The binder covers a mostly β-stranded surface of a Nudix hydrolase family protein from Bacillales. Aromatic and aliphatic side chains lie along the strands among small and polar residues, and the adjoining loops carry several glutamates.

The target sequence is: MEFWQGASAVCVNDQRQLLMVKQGTPEEVKTWALPGGGKNKDETIEECCVREVWEETGYIARAIRELHVKHTQIEPFRVQVHYILIEIVGGNINIQDPDDLLSEWNG

The binder is an antibody Fv, and it starts as: VH: QVQLQQSGAEVKKPGESLKISCKGSGYSLTDHWIGWVRQMPGKGLEWMGIIFPDNDNIRYSPSFQGQVTISADKSISTAYMQWSSLKASDTAMYYCARNKPYRIGGILIPSISGFAIWGQGTMVTVSS VL: DIQMTQSPSTLSASVGDRVTITCRASQSIDDYLAWYQQKPGKAPKLLIYQTSELQSGVPSRFSGSESGTEFTLTISSLQPDDFATYYCQQSYDGLLTFGQGTKLEIK

Predicted starting complex, target first:
């Protein structure tokens, strides 16, 4: 069983809105989700989270702390998804994902 | 646009060898599983095996282990299925298909939640 | 090995009917269940993945659900385009087993 790790970024602004992106493959209808993706072998999980935020939004983020780790098993993988609290320290909305929007967190 | 193009129909005699192909376009094969599915005339779907071309990780259905060889050449985005000695009972439609990754929220895990993209099929007829 | 028992083998129905097709797994398979539609001479088409997730481009009259090891494909109001053969497939154990199929015919 191979080990697989990924990160999801959790970022809430002063108006209690959650940072989200429209994600999906080029051949599918995109859906709203937290920024995130799989970890590369040459980075930490925090670096993965920051990288995915930049790639998907154009924002430069700092990882604050891990909030939760989801564990599951999906053949052929043992899977961990790390939910990382981040703050935005720079950058701006990037055209790479033209539907990037902040949304309200109702939790 | 992601597509899988299979090689053309084959008419063969028992004992002959055969290699059929499944070429991907619109993406690299290295990030996805390619599966092979047999459908005998008038029958249901049978999964034969899968390959992850990036690392040549191959799994066969127990029913097909030792009966066929699955391979890939990732440099030309092509997966293959191969018989060394065909039988009349190998007469069937053969499909290749690319996995749909398993989704947790916005994260795609490179495993298999289904087959979302299919080739057009290769009809193989083996007549004595 | 995990067996998928699909029922019924043949189902006759009229346009507008609510139709259900079931697959029973011989053991727990979590949510690793997909549904396909196949028309004569055509490759299968993915309808539902992960038990209840609708594939992009599939009409919302299709839905999937589960109770224990029993999985159900529902068509809420049958349309002429829906007369086809339907297959379930499990992917839990890396041995991607199909059910034997259900032929949905016009009454």
């Amino acid at each position: 069983m191979e080990f697989w790790q990924g990160a999801s970024a959790v970022c809430v602004n002063d108006q209690r809105q959650l940072l989200m992106v429209k994600q999906g493959t080029p051949e599918e209808v995109k859906t709203w989700a937290l920024p995130g993706g799989g970890k590369n072998k040459d980075e930490t999980i925090e670096e993965c989270c920051v990288r995915e935020v930049w790639e998907e939004t154009g924002y430069i983020a700092r990882a604050i702390r891990e909030l939760h780790v989801k564990h599951t098993q999906i053949e052929p993988f043992r899977v961990q998804v790390h939910y990382i609290l981040i703050e935005i320290v720079g950058g701006n909305i990037n055209i790479q994902d033209p539907d990037d929007l902040l949304s309200e967190w109702n939790g | 646009q992601v597509q899988l193009q299979q090689s053309g129909a084959e008419v063969k005699k028992p004992g002959e060898s055969l290699k059929i192909s499944c070429k991907g376009s619109g993406y690299s094969l290295t990030d996805h599983w390619i599966g092979w599915v047999r459908q005998m005339p008038g029958k249901g779907l049978e999964w034969m095996g899968i390959i992850f071309p990036d690392n040549d990780n191959i799994r066969y259905s127990p029913s097909f282990q030792g009966q066929v060889t699955i391979s890939a050449d990732k440099s030309i985005s092509t997966a293959y299925m191969q018989w060394s000695s065909l039988k009349a009972s190998d007469t069937a439609m053969y499909y290749c298909a690319r996995n749909k990754p398993y989704r947790i929220g916005g994260i795609l895990i490179p495993s298999i939640s289904g087959f979302a993209i299919w080739g057009q099929g290769t009809m193989v007829t083996v007549s004595s | 090995d995990i067996q998928m028992t699909q029922s019924p083998s043949t189902l006759s129905a009229s346009v507008g009917d609510r139709v259900t097709i079931t697959c029973r797994a011989s053991q727990s398979i979590d949510d690793y269940l997909a549904w396909y539609q196949q028309k004569p001479g055509k490759a299968p088409k993915l309808l539902i993945y992960q038990t209840s997730e609708l594939q992009s481009g599939v009409p919302s009259r299709f839905s999937g659900s589960e109770s224990g090891t029993e999985f159900t494909l529902t068509i809420s109001s049958l349309q002429p385009d829906d007369f086809a053969t339907y297959y379930c497939q499990q992917s839990y154990d890396g041995l991607l087993t199909f059910g034997q199929g259900t032929k949905l015919e016009i009454k």

Numbering is sequential along each chain and follows no antibody scheme. Every structure and every effect on binding here comes from computational prediction, with no laboratory test behind it.

In the first design, arginine in place of heavy-chain Pro110 is expected to lower affinity sharply. This CDR-H3 proline rests against the target's Trp4 and Phe77, and with arginine the binder cannot be placed reliably. A long, charged side chain probably suits that aromatic patch poorly. The starting design remains the incumbent.

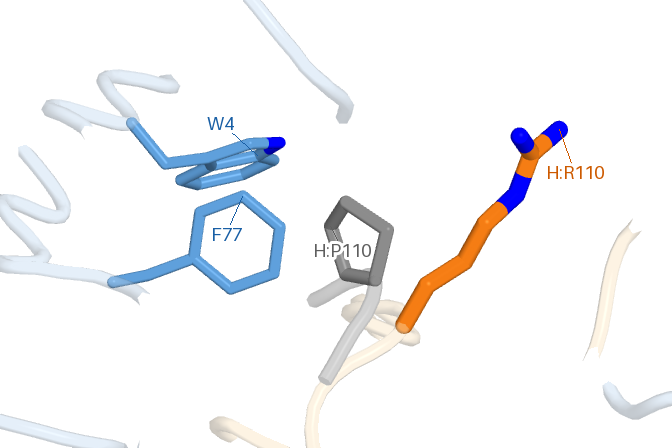
Arginine in place of heavy-chain Pro110 near target Trp4 and Phe77, with the old side chain gray, the new one orange and target residues blue. Only one of the repeated predictions is pictured each time, with dashes for its possible hydrogen bonds; the text counts only contacts that most of the models share.

For leucine in place of heavy-chain Gly106, the predicted call is worse. The glycine, also in CDR-H3, just grazes target Gln23, Ala33 and Gly36. The leucine version has no dependable docked structure, so I can only infer that there is little room for a side chain.

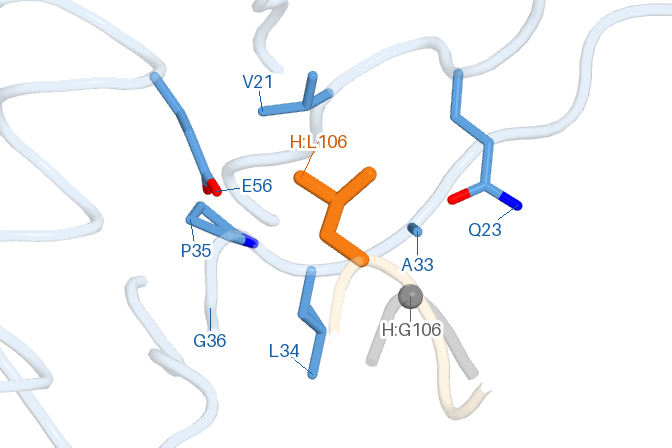
Leucine in place of heavy-chain Gly106, with target Gln23, Ala33, Gly36 and their neighbors.

The form with tyrosine in place of heavy-chain Arg98, leucine in place of Ile104 and isoleucine in place of Pro110 is predicted to grip far less tightly. In the incumbent, these CDR-H3 residues respectively form a salt bridge with target Glu27, lean on target Lys70 and Val81, and meet target Trp4 and Phe77. The mutant's placement is uncertain, and no single mutation can be blamed.

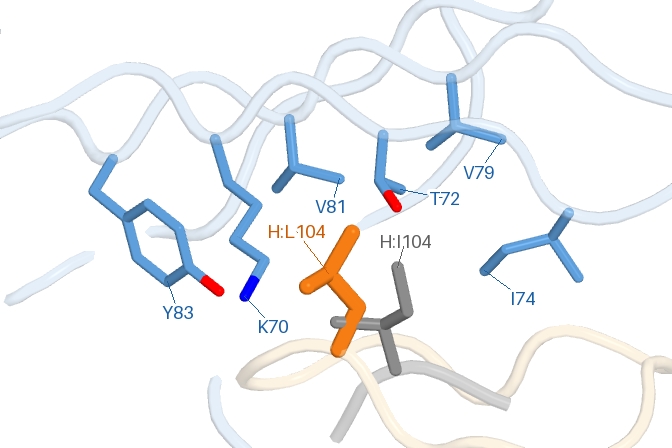
Leucine in place of heavy-chain Ile104, with target Lys70, Ile74, Val81 and Tyr83.

Threonine in place of heavy-chain Ile104, on its own, is expected to weaken binding greatly, and it yields no trustworthy complex. Threonine keeps the β-branch but is shorter and more polar. That suggests target Val81 and the aliphatic stem of target Lys70 need a larger nonpolar partner.

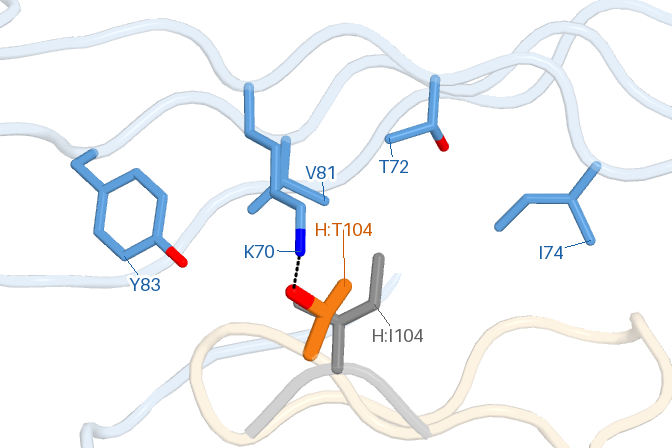
Threonine in place of heavy-chain Ile104, with target Lys70, Thr72 and Val81.

Leucine in place of heavy-chain Ile109 comes out worse in the prediction. The isoleucine, further along CDR-H3, lies against target Trp4 and Val79, whereas leucine leaves the binding mode unresolved. Size and hydrophobicity hardly change, so the position of the branch probably matters.

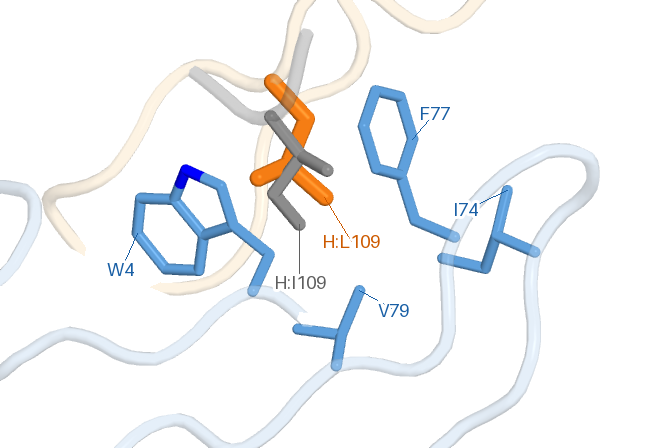
Leucine in place of heavy-chain Ile109, with target Trp4, Ile74, Phe77 and Val79.

With threonine in place of light-chain Ser56, the binder is predicted to grip about as tightly as before. The CDR-L2 serine touches target Glu28 and hydrogen-bonds to the backbone of target Val29. Threonine loses that bond but nestles against both residues, apparently an even trade, and the incumbent stays.

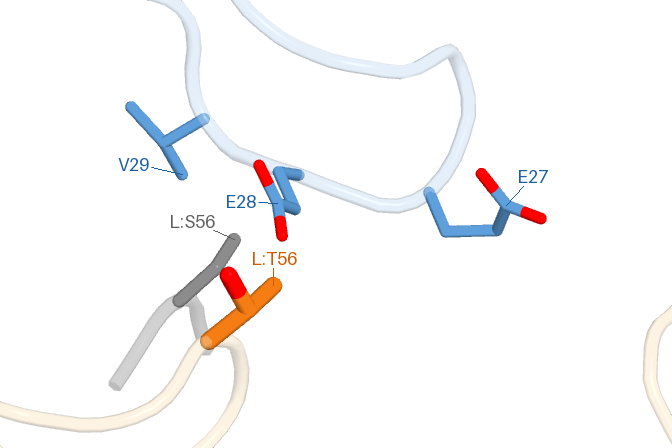
Threonine in place of light-chain Ser56, with target Glu27, Glu28 and Val29.

Valine in place of heavy-chain Ile107 is expected to raise affinity. The CDR-H3 isoleucine sits on target Trp4, Ala7, Gly37 and Val81, and valine keeps that seat, exchanging Ala7 for Gly6. Heavy-chain Arg103 now hydrogen-bonds to target Gln23, and the backbone of heavy-chain Gly106 to target Ser8 and Gln23, although light-chain Ser56 loses its Glu28 contact and its bond to Val29 on the target. The shorter side chain may let the loop settle closer to these small strand residues. This design becomes the incumbent.

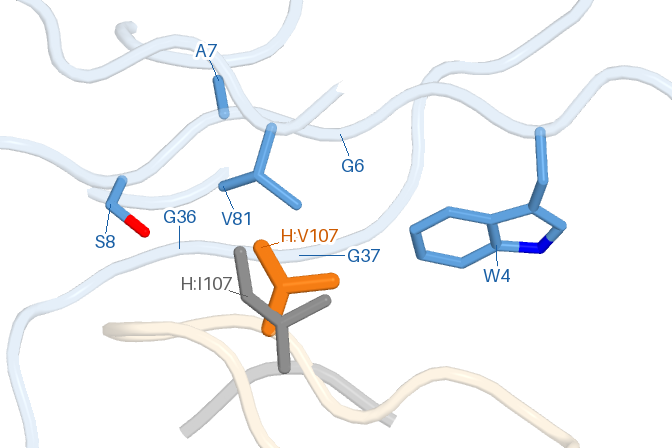
Valine in place of heavy-chain Ile107, with target Trp4, Gly6, Ala7, Gly37 and Val81.

For arginine in place of heavy-chain Pro101, the computed call is worse. Neither residue holds a steady target contact, but the surroundings shift. Heavy-chain Tyr102 leaves target Ile74, heavy-chain Ile109 leaves target Phe77, and light-chain Tyr32 loses its bond to the backbone of target Gln73. New contacts from heavy-chain Asn57 to target Glu75 and Pro76, and a salt bridge from light-chain Asp30 to target Lys70, apparently do not compensate. The proline may help shape CDR-H3.

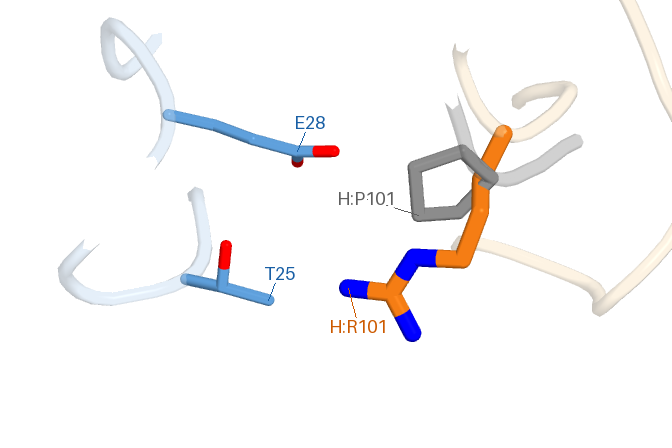
Arginine in place of heavy-chain Pro101, with target Thr25 and Glu28.

The form carrying asparagine in place of heavy-chain Arg103, glutamine in place of Ile104 and arginine in place of Leu108 is predicted to hold much more loosely, with no reliable placement. Beforehand, Arg103 bonds to target Gln23, Ile104 meets target Lys70 and Val81, and Leu108 skims target Trp4 and Gly24. A polar residue at 104 echoes the threonine result, but the effects cannot be separated.

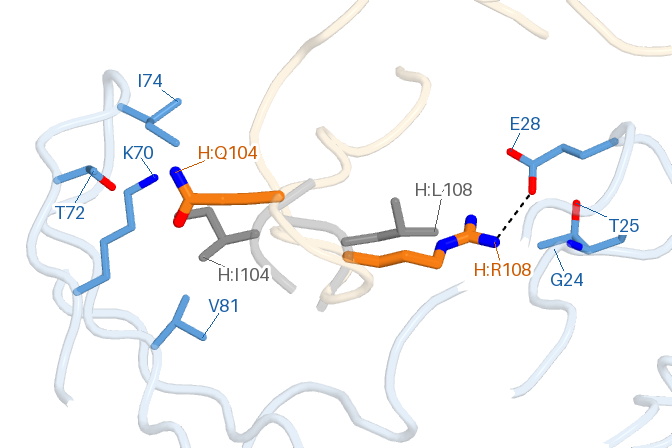
Glutamine in place of heavy-chain Ile104 and arginine in place of Leu108, with target Gly24, Thr25, Lys70 and Val81.

Valine in place of heavy-chain Pro110 is expected to cut affinity severely, and no convincing complex emerges. Valine is nonpolar and could in principle lie against target Trp4 and Phe77 as proline does. In this version of the loop, then, the proline's shape or backbone restraint seems to count as well.

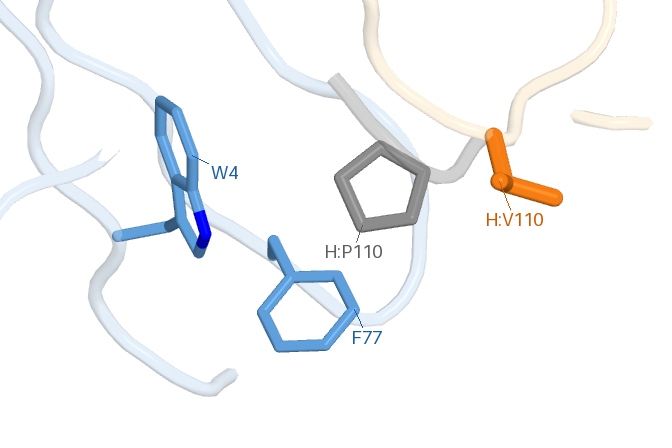
Valine in place of heavy-chain Pro110, with target Trp4 and Phe77.

Proline in place of heavy-chain Val107 is predicted to be far worse. Valine fits against target Trp4, Gly6, Gly37 and Val81, while the proline variant cannot be docked with confidence. Proline removes an amide hydrogen and constrains the backbone, which plausibly distorts the hydrogen-bonded stretch around heavy-chain Gly106.

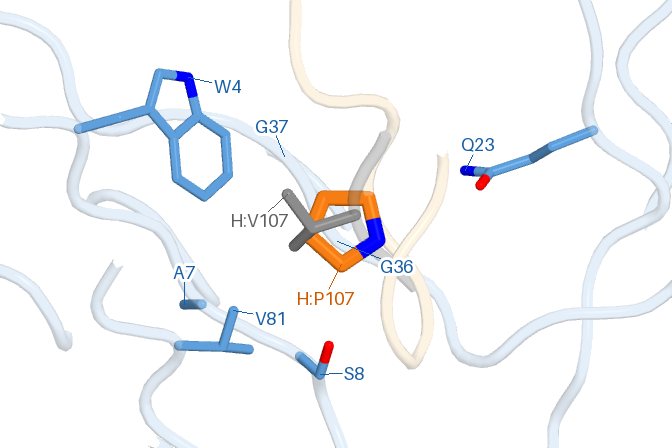
Proline in place of heavy-chain Val107, with target Trp4, Ser8, Gly37 and Val81.

With alanine in place of heavy-chain Gly114, the modelled grip is tighter. Neither residue, near the end of CDR-H3, makes a lasting target contact. Elsewhere, heavy-chain Ile112 gains a backbone-to-backbone hydrogen bond with target Glu75, heavy-chain Arg59 presses against that glutamate, and heavy-chain Pro101 reaches target Thr25. My reading is that alanine steadies the base of the loop. It joins Val107 in the incumbent.

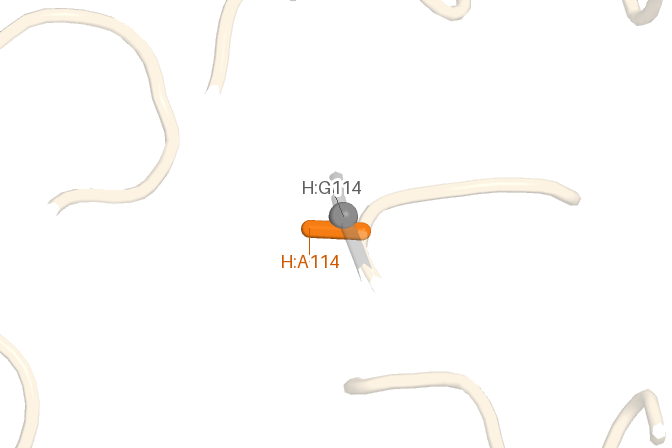
Alanine in place of heavy-chain Gly114, with no target residue near enough to draw.

Glutamate in place of light-chain Asp93 is expected to lower affinity a great deal. Either CDR-L3 side chain only brushes target Glu75, but heavy-chain Ile112 loses its packing against that residue. A longer acid might bring like charges closer, though the contacts do not explain so large a drop.

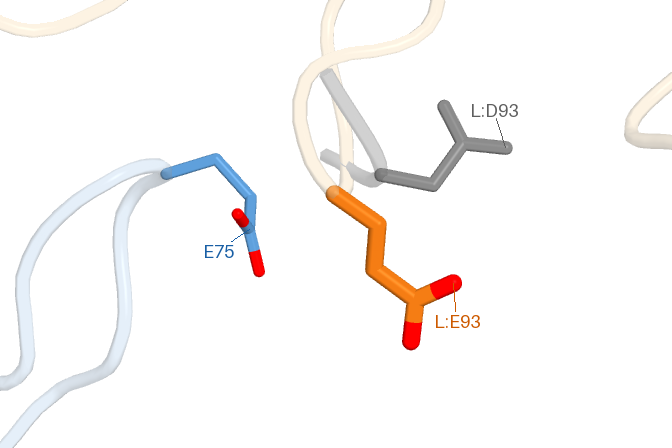
Glutamate in place of light-chain Asp93, with target Glu75.

For valine in place of heavy-chain Pro110, glycine in place of heavy-chain Ser111 and glutamate in place of light-chain Asp30, the predicted call is better. Val110 gives up the proline's aromatic packing and merely grazes target Phe77. Where Ser111 leaned on target Ile74, Gly111 passes lightly along Ile74 through Phe77. In CDR-L1, Glu30 hydrogen-bonds to target Thr72, which the aspartate scarcely reached. Heavy-chain Arg103 and Ile109 pick up target Ala33 and Ile74 respectively, while heavy-chain Pro101 leaves target Thr25 and light-chain Gln55 loses a bond to target Glu28.

Valine alone at 110 fared very badly, so context evidently matters. The neighboring glycine may let the backbone accommodate it, but Ala114 has also arrived since, and nothing isolates the cause. All three mutations pass into the incumbent.

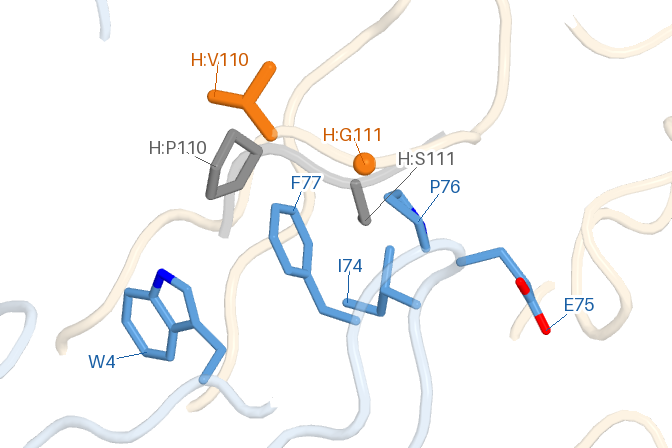
Glycine in place of heavy-chain Ser111 and valine in place of Pro110, with target Trp4 and Ile74 through Phe77.

The form with alanine in place of heavy-chain Gly106, glutamine in place of Leu108 and phenylalanine in place of Gly111 is predicted to grip far more weakly, and its position on the target is uncertain. In the incumbent, the Gly106 backbone bonds to target Ser8, Leu108 brushes target Trp4 and Thr25, and Gly111 skirts target Ile74 through Phe77. Crowding at either glycine is plausible, though the glutamine could contribute too.

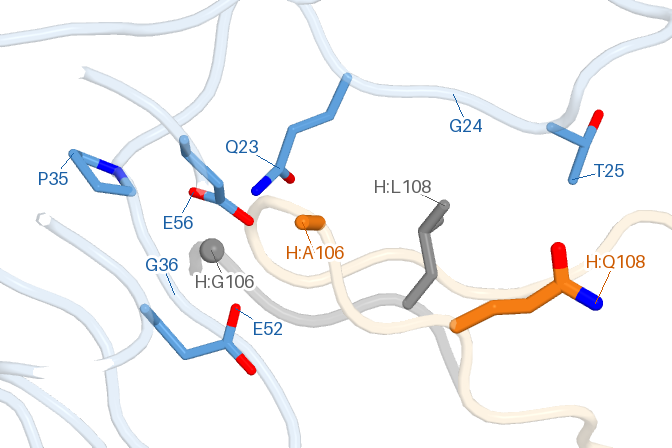
Alanine in place of heavy-chain Gly106 and glutamine in place of Leu108, laid onto the earlier design's pose, with target Gln23, Thr25, Pro35 and Gly36.

Threonine in place of light-chain Gly94 is expected to reduce affinity. The CDR-L3 glycine hardly reaches target Glu75, whereas threonine sits against it, and heavy-chain Arg59 loses its own packing there. The new contact seems to displace a more useful one, and the incumbent stands.

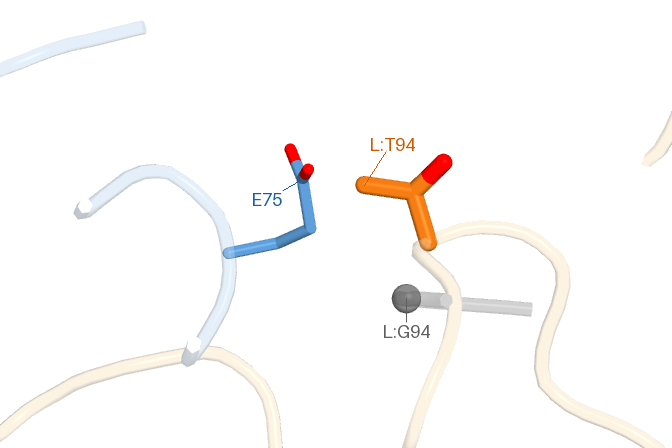
Threonine in place of light-chain Gly94, with target Glu75.

The best design overall carries heavy-chain Val107, Val110, Gly111 and Ala114 with light-chain Glu30. It is predicted to bind far better than the start, through a confidently modelled interface. Its sequence is: VH: QVQLQQSGAEVKKPGESLKISCKGSGYSLTDHWIGWVRQMPGKGLEWMGIIFPDNDNIRYSPSFQGQVTISADKSISTAYMQWSSLKASDTAMYYCARNKPYRIGGVLIVGISAFAIWGQGTMVTVSS VL: DIQMTQSPSTLSASVGDRVTITCRASQSIEDYLAWYQQKPGKAPKLLIYQTSELQSGVPSRFSGSESGTEFTLTISSLQPDDFATYYCQQSYDGLLTFGQGTKLEIK

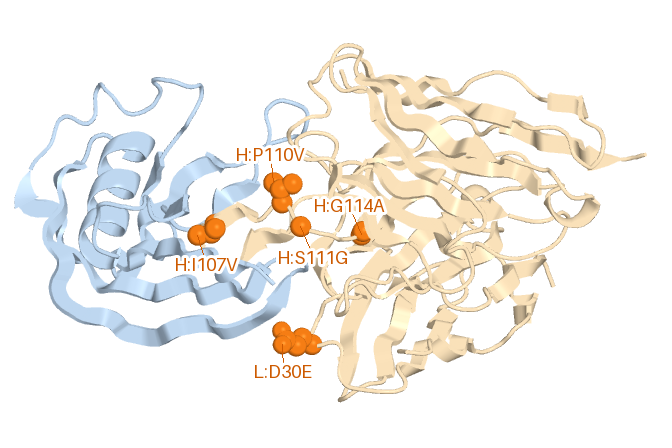
The whole final complex, with the target pale blue, the binder pale orange and the side chains that differ from the start as orange spheres.

The predictions favor a CDR-H3 that lays closely fitted, β-branched nonpolar side chains on the target's strands. Heavy-chain Ile104 covers target Lys70 and Val81, the compact Val107 sits over target Trp4, Gly6, Gly37 and Val81, and Ile109 meets target Trp4, Ile74, Phe77 and Val79. Heavy-chain Gly105 and Gly106 offer backbone hydrogen bonds to target Tyr83 and Ser8, and Arg103 bonds to target Gln23. Proline at heavy-chain 101 and alanine at 114 appear to support the loop indirectly.

Around that core, the favored design answers the target's acids with basic residues: heavy-chain Arg98, Lys100 and Arg59 pair with target Glu27, Glu28 and Glu75. Heavy-chain Trp33 covers target Pro76, the backbone of heavy-chain Ile112 bonds to that of target Glu75, and light-chain Glu30, Tyr32 and Tyr92 hold the target strand from Thr72 to Ile74.

The predictions argue against a polar residue at heavy-chain 104, added bulk at 106, proline at 107 and leucine at 109, and against larger side chains at light-chain 93 and 94 beside target Glu75. They tolerate replacing heavy-chain Pro110 only as part of the combination found here, so that change is best kept with its partners.